Variants of a nanobody against a Nocardioides carrier domain-containing protein

The nanobody covered a surface of the Nocardioides carrier domain-containing protein where an acid-rich helical face met strands and loops bearing exposed nonpolar side chains. All structures and outcomes here reflect how a structure prediction model saw the interface, and none came from an experiment.

Target sequence: MESLVDVMRVVVEPAVRAVLTDRELTSMHLTRDQLGGYSLSLVAVGETFQDWVVQDGVPHLTLADWRERLRSNLVDFVAESGFGWGQDREHGPLG

Starting nanobody: EVQLVESGGGVVQPGGSLRLSCAASGFTRFSGEMYWYRQAAGIERELIASITRRGWTMYVDSVKGRFTISRDNSENTMYLQMNSLRAEDTGLYYCAKKERGGLLPSISGLSGFAVWGQGTLVTVSS

Predicted starting complex, target first:
Amino acid sequence: MESLVDVMRVVVEPAVRAVLTDRELTSMHLTRDQLGGYSLSLVAVGETFQDWVVQDGVPHLTLADWRERLRSNLVDFVAESGFGWGQDREHGPLG
Amino acid sequence: EVQLVESGGGVVQPGGSLRLSCAASGFTRFSGEMYWYRQAAGIERELIASITRRGWTMYVDSVKGRFTISRDNSENTMYLQMNSLRAEDTGLYYCAKKERGGLLPSISGLSGFAVWGQGTLVTVSS
């Protein structure tokens, strides 16, 4: 079982910082969900993103695996948002 | 209207293979993570595999090494190649797609704002 602090430090913060700038990020909340894992909710420039971050049902995934999954989903989120429409942030916020 | 349609289910012997397809329509863009779930009789729907738009894949332990998820973004289609099938793989297989701004599909398939298909039946029996 991964602690909330480890999930935030190893999975969430690195993935979010790889895709969003501090100015774009309005709020971010990581909570323990009903199914034994963690759920992320964040708001960037008025747009809401939600995702699973670490789940007990896939014990073979490492924290790095979860980080890369989250990063991939955040890249898609930005590309479809109003503030980042059409941008490909696979390699960071500067595009 | 956003729709997902599964196909490719059927009856197969243990050790056999099937390939499922999930065709997506009605999206302005084919993005977001997609999922395969299955539901055996009397059991909650469970996640078995997922794939991001960029091709990052995840599998639950019970199918890892036997099932392969893939997607073709140009044809708006996701696939599940199922090899070495076992009796416990019998069930109704659903595809689902993550929606922006909504709740997520759960690992158990309860609630969430994913778009769901109607399912395709897979029966593994001798």

Numbering is sequential along each chain, with no antibody scheme. Every swap was made in the binder, and each mutant was built on and compared with the running best.

1. The first mutant changed arginine 54 to threonine, tryptophan 56 to tyrosine and leucine 104 to alanine. In CDR2, Arg54 had paired with target Asp76, Asp88 and Glu90, and Trp56 had covered Leu61, Asp65 and Arg69. In CDR3, Leu104 had lain along target Gln50 to Trp52. The prediction was about level, and the start remained the running best. Thr54 and Ala104 only grazed the target, but a hydrogen bond from Tyr56 to target Asp65 may have compensated.

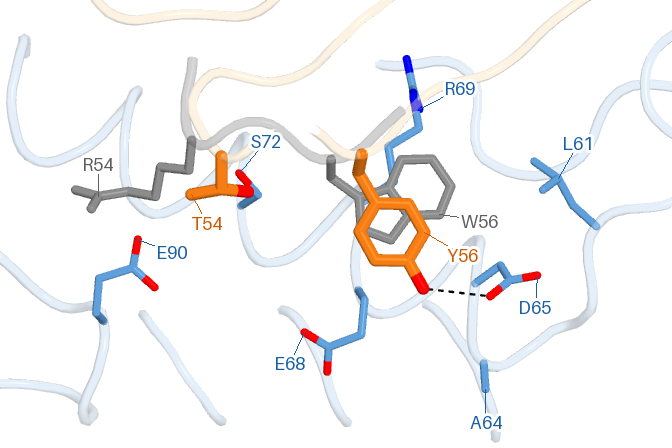
Tryptophan 56 to tyrosine and arginine 54 to threonine (old side chains gray, new orange), with target residues including Asp65 and Glu90 in blue. Only one of the repeated predictions is pictured each time, with dashes for its possible hydrogen bonds; the description keeps to bonds found in a majority of the models.

2. Tryptophan 56 to phenylalanine and leucine 104 to proline altered the same contacts with the target's helix and strand. This mutant was predicted to bind better and became the running best. Phe56 rested on target Asp65, Glu68 and Arg69, and Pro104 gained a backbone hydrogen bond to target Trp52. Proline may have steadied CDR3, though neither swap was tested alone.

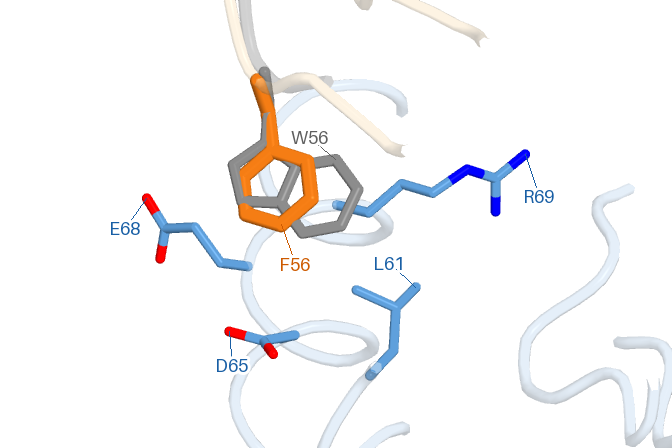
Tryptophan 56 to phenylalanine, beside target Asp65, Glu68 and Arg69.

3. Methionine 58 to glycine came with proline 104 to valine. Met58 had sat among target Val58, Leu61 and Trp66, and Pro104 against Asp51 and Trp52. The pair scored below the running best. Gly58 made no lasting contact and Val104 lacked the backbone bond, so either loss could have mattered.

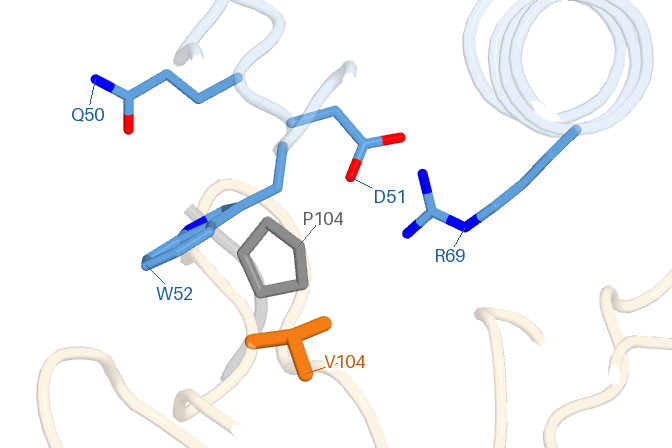
Proline 104 to valine, near target Asp51 and Trp52.

4. The swaps were phenylalanine 30 to proline, arginine 54 to tyrosine and phenylalanine 56 to arginine. Phe30 had lacked a regular partner, Arg54 had bridged to target Asp88 and Glu90, and Phe56 had covered the helix. This was a far poorer predicted binder. Tyr54 reached target Val75 and Arg56 kept only Glu68, suggesting a cost from lost salt bridges and aromatic packing.

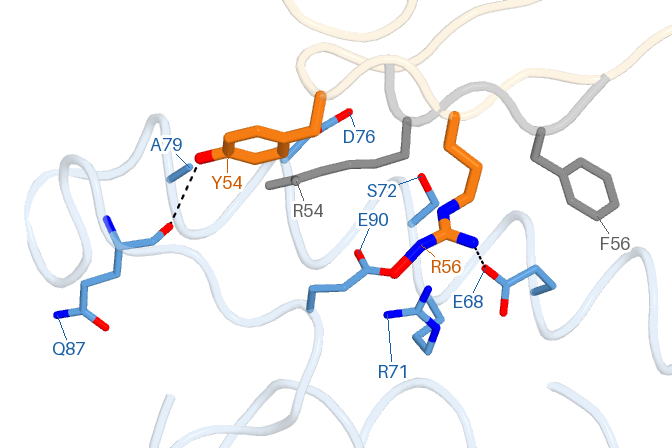
Arginine 54 to tyrosine and phenylalanine 56 to arginine, with target Glu68 and Glu90.

5. Arginine 54 to serine and proline 104 to leucine replaced the partners of target Asp88 and Glu90, and of Asp51 and Trp52, respectively. The mutant came out behind in the prediction. Ser54 hydrogen-bonded to target Ser72 and Leu104 still met the strand, apparently too little to replace the salt bridges and backbone bond.

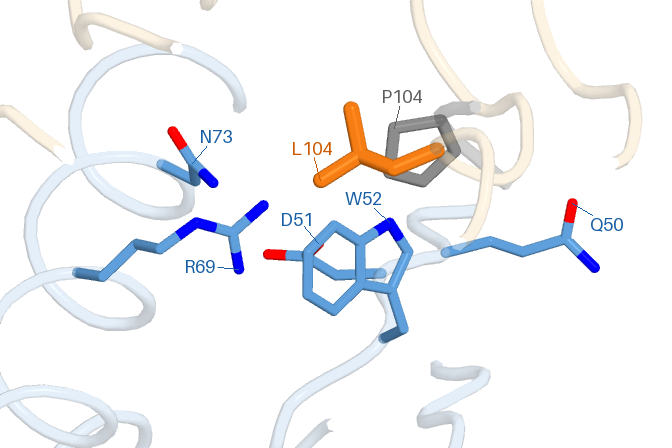
Proline 104 to leucine, beside target Asp51 and Trp52.

6. Arginine 53 to asparagine accompanied glycine 102 to asparagine. Arg53 had leaned on target Asp76, while Gly102 had brushed Gln50. Superior by the score, this mutant became the running best. Asn53 added a hydrogen bond to target Asp76 and Asn102 remained peripheral. The new bond was a plausible cause, but the swaps were not separated.

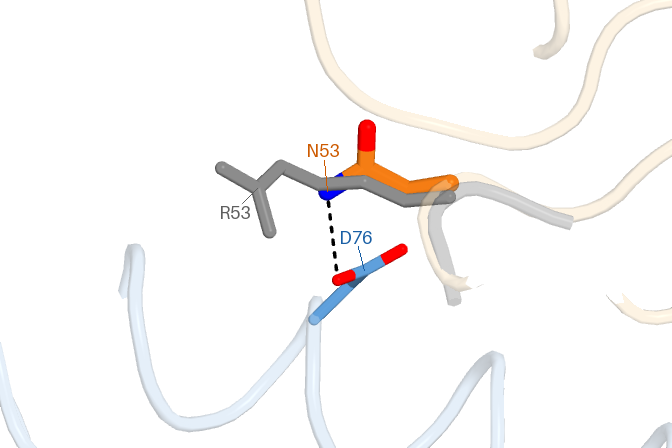
Arginine 53 to asparagine, beside target Asp76.

7. This mutant combined arginine 54 to threonine, phenylalanine 56 to tyrosine and lysine 98 to arginine. The old residues had engaged, respectively, the target's acidic loop, its helix and its Gln50 backbone. Predicted binding hardly changed, and the swaps were not kept. Thr54 and Tyr56 hydrogen-bonded to target Ser72 and Asp65, and Arg98 paired with Asp51, perhaps offsetting the lost Arg54 salt bridges.

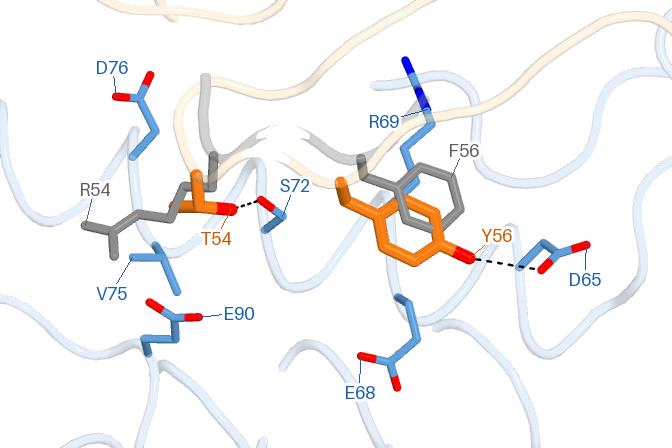
Phenylalanine 56 to tyrosine and arginine 54 to threonine, with target Asp65 and Ser72.

8. Glutamate 33, tyrosine 59 and isoleucine 107 were each changed to leucine. Glu33 had bonded to target Arg69 and Asn73, and the backbones of the other two to His60 and Gln55. The mutant was predicted to bind far worse and could not be placed reliably. Removing the charge of Glu33 was one possible reason.

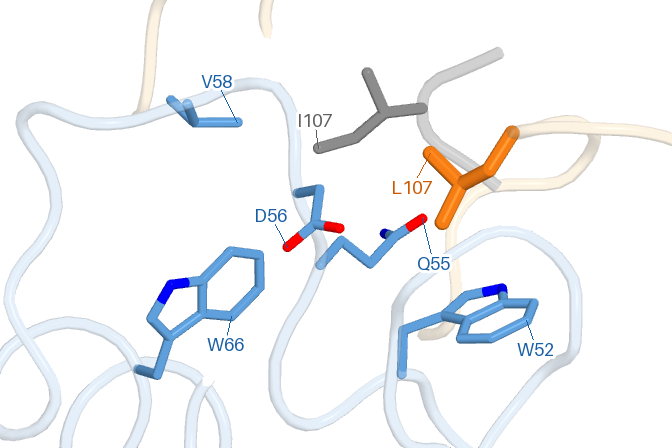
Isoleucine 107 to leucine, overlaid on the earlier pose near target Gln55 and Val58.

9. Methionine 58 to tyrosine and proline 104 to tryptophan enlarged the residues facing the target's Leu61 patch and Trp52 strand. The result scored far below the running best. Tyr58 missed target Trp66, Trp104 lost Asp51 despite keeping the backbone bond, and contacts with target His60 thinned. The larger rings may have fitted poorly.

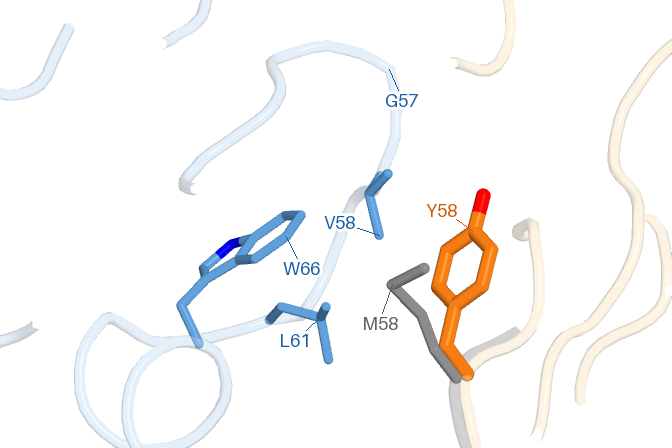
Methionine 58 to tyrosine, among target Val58, Leu61 and Trp66.

10. CDR3 received leucine 103 to tryptophan, proline 104 to leucine and isoleucine 107 to tyrosine. Leu103 and Pro104 had covered the strand around target Trp52, and Ile107 had met Gln55 and Val58. This mutant came out far behind in the prediction. Trp103 disengaged, Leu104 skimmed the strand and Tyr107 touched target Gly57, suggesting that the loop no longer sat closely.

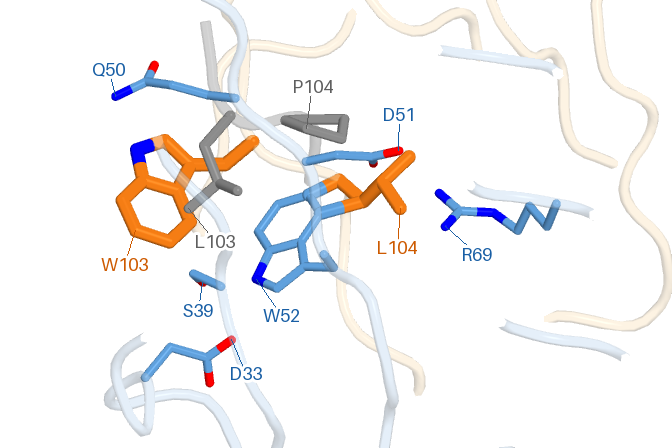
Leucine 103 to tryptophan and proline 104 to leucine, with target Ser39, Gln50 and Trp52.

11. Glycine 101 to arginine was paired with serine 108 to valine. Gly101 had grazed target Thr48 and Gln50, and Ser108 had held no stable contact. By the score, the mutant was far inferior. Neither new residue gained a firm contact, and binder Arg100 lost its bonds to target Glu47 and Phe77. Glycine may have permitted a loop shape that positioned its neighbour.

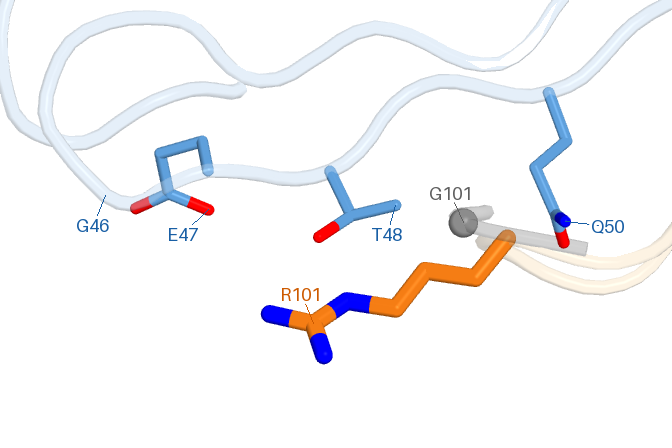
Glycine 101 to arginine, near target Glu47, Thr48 and Gln50.

12. Threonine 52 to histidine came with arginine 100 to serine. Thr52 had hydrogen-bonded to target Ser72, and Arg100 had engaged Glu47, Phe77 and Glu80. A far poorer predicted binder resulted, with no dependable placement. Crowding by His52 or the loss of Arg100's contacts could have been responsible.

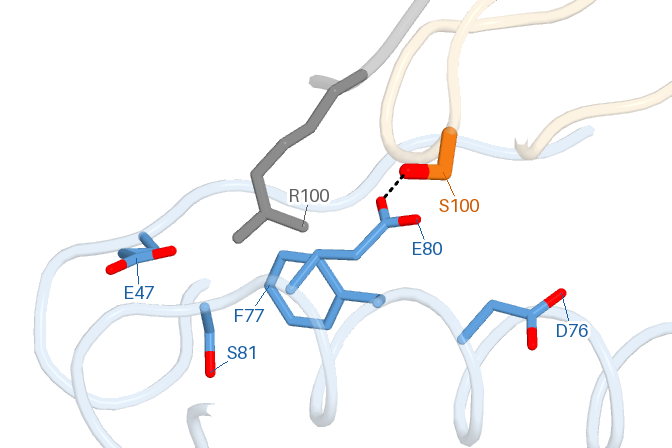
Arginine 100 to serine, with target Glu47, Phe77 and Glu80.

13. Glutamate 33 to aspartate and asparagine 53 to histidine changed the partners of target Arg69 and Asn73, and of Asp76. The mutant was predicted to bind worse. Asp33 kept its polar bonds, but His53 only rested against target Asp76, the pose shifted and binder Thr52 left Ser72. The shorter acid may have drawn the nanobody out of position.

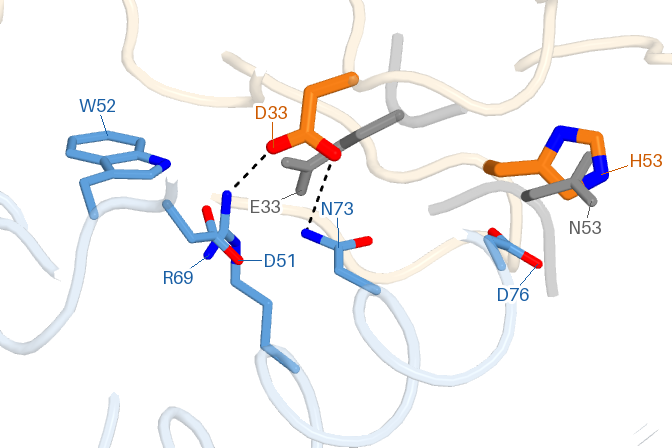
Glutamate 33 to aspartate and asparagine 53 to histidine, with target Arg69, Asn73 and Asp76.

14. Threonine 52 to tyrosine and proline 104 to lysine replaced residues bonded to target Ser72 and Trp52. The mutant scored far below the running best. Its placement was too uncertain to explain why, although, as with histidine, a ring at position 52 may have been too bulky.

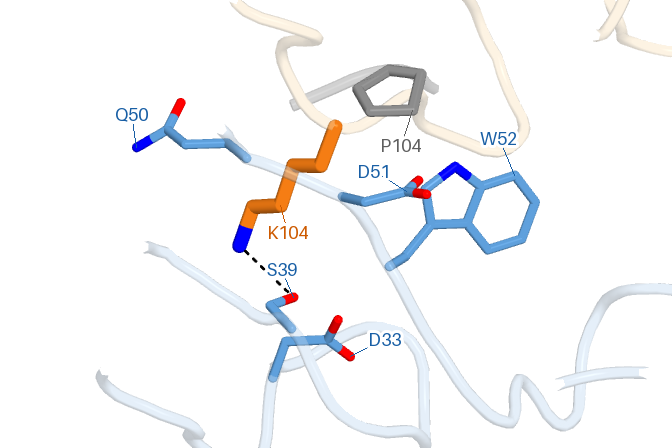
Proline 104 to lysine, with target Asp51 and Trp52.

15. Asparagine 53 to arginine accompanied leucine 103 to proline. Asn53 had bonded to target Asp76, and Leu103 had spanned Ser39 and Gln50 to Trp52. This combination was inferior by the score. Arg53 lacked the hydrogen bond and Pro103 reached only target Gln50, so both may have contributed.

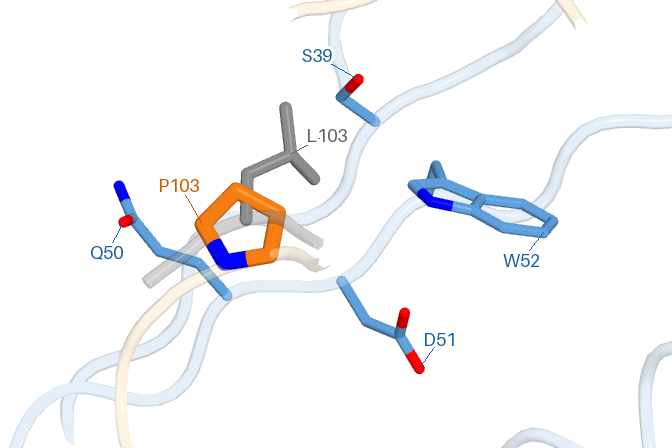
Leucine 103 to proline, beside target Ser39, Gln50 and Trp52.

16. Threonine 52 to serine and glycine 101 to threonine altered the partner of target Ser72 and a light contact with Thr48 and Gln50. In the prediction, the mutant came out behind. Ser52 kept the hydrogen bond without the packing, Thr101 stayed marginal, and binder Arg100 lost its bond to target Phe77. The missing methyl group or reduced loop freedom could explain this.

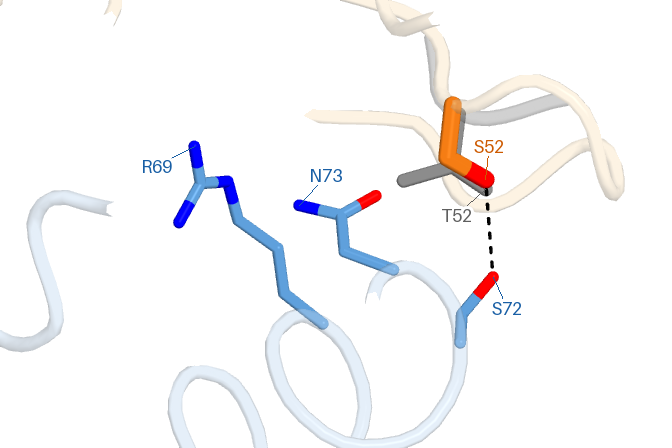
Threonine 52 to serine, near target Arg69, Ser72 and Asn73.

17. The swaps were asparagine 53 to phenylalanine, phenylalanine 56 to tryptophan and lysine 98 to arginine. The old residues had touched target Asp76, the helix around Arg69, and the Gln50 backbone. This was a better predicted binder and became the running best. Phe53 lay against target Asp76 and Trp56 against Asp65 and Arg69, while Arg98 added a salt bridge to target Asp51 despite approaching the like-charged Arg69. That bridge may have helped, although mutant 7 had it without a net gain.

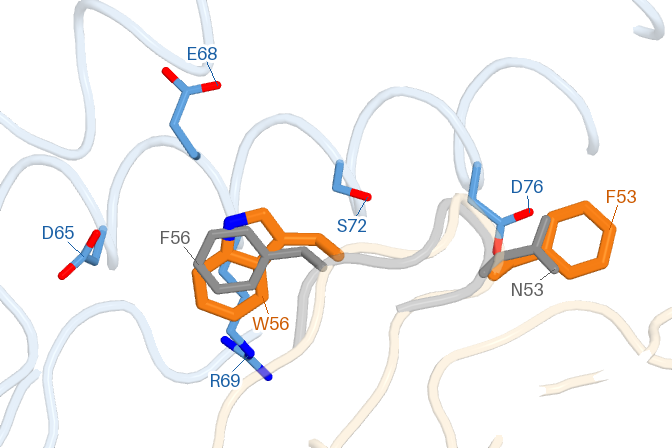
Phenylalanine 56 to tryptophan and asparagine 53 to phenylalanine, with target Asp65, Arg69 and Asp76.

18. Arginine 29 to phenylalanine was combined with arginine 100 to proline. Arg29 had touched target Glu80 and Trp85, and Arg100 had held Glu47, Phe77 and Glu80. The mutant was predicted to bind worse. Phe29 retained only target Trp85 and Pro100 had no consistent partner, suggesting that this acidic region suited long, positive side chains.

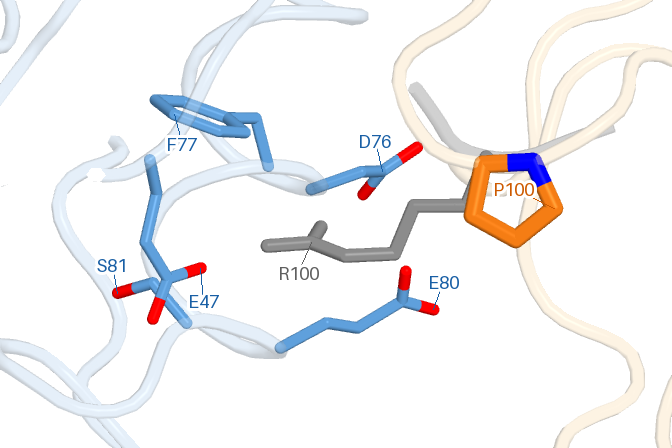
Arginine 100 to proline, with target Glu47, Phe77 and Glu80.

Mutant 17 was the best overall and was predicted to bind far better than the start. It carried Phe53, Arg98, Asn102 and Pro104, with position 56 back at tryptophan.

Final nanobody: EVQLVESGGGVVQPGGSLRLSCAASGFTRFSGEMYWYRQAAGIERELIASITFRGWTMYVDSVKGRFTISRDNSENTMYLQMNSLRAEDTGLYYCAKRERGNLPPSISGLSGFAVWGQGTLVTVSS

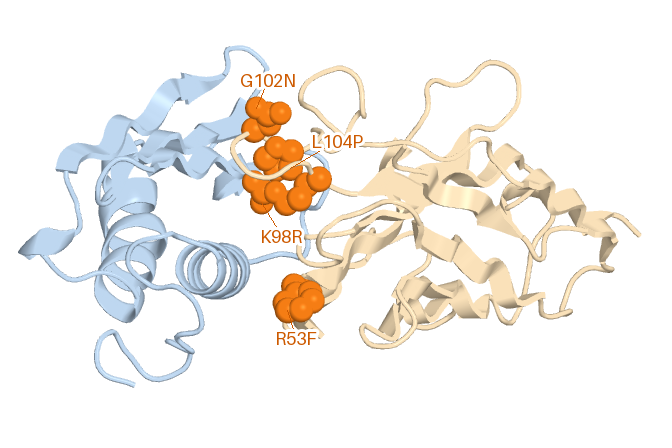
The final complex, with the target pale blue, the binder pale orange and side chains that differ from the start as orange spheres.

The predictions favored a binder that matched the target's charges: Arg100 at target Glu47, Arg98 at Asp51, Glu33 at Arg69, and Arg54 at Asp88 and Glu90, although Thr54 was tolerated alongside Tyr56. Along the helix and adjoining loop, they favored a compact threonine at binder position 52, an aromatic ring at 56 and a flexible methionine at 58, with asparagine or phenylalanine at 53. In CDR3, they favored Gly101 beside Arg100, and the nonpolar Leu103, Pro104 and Ile107, which combined packing with backbone hydrogen bonds to the target from Gln50 to Gln55.

Mutants fared worse in the predictions when they put aromatic rings at binder positions 52, 58, 103, 104 or 107, or replaced Glu33, Arg100 or Gly101. Because the swaps always came in groups, these preferences for single positions remained inferences.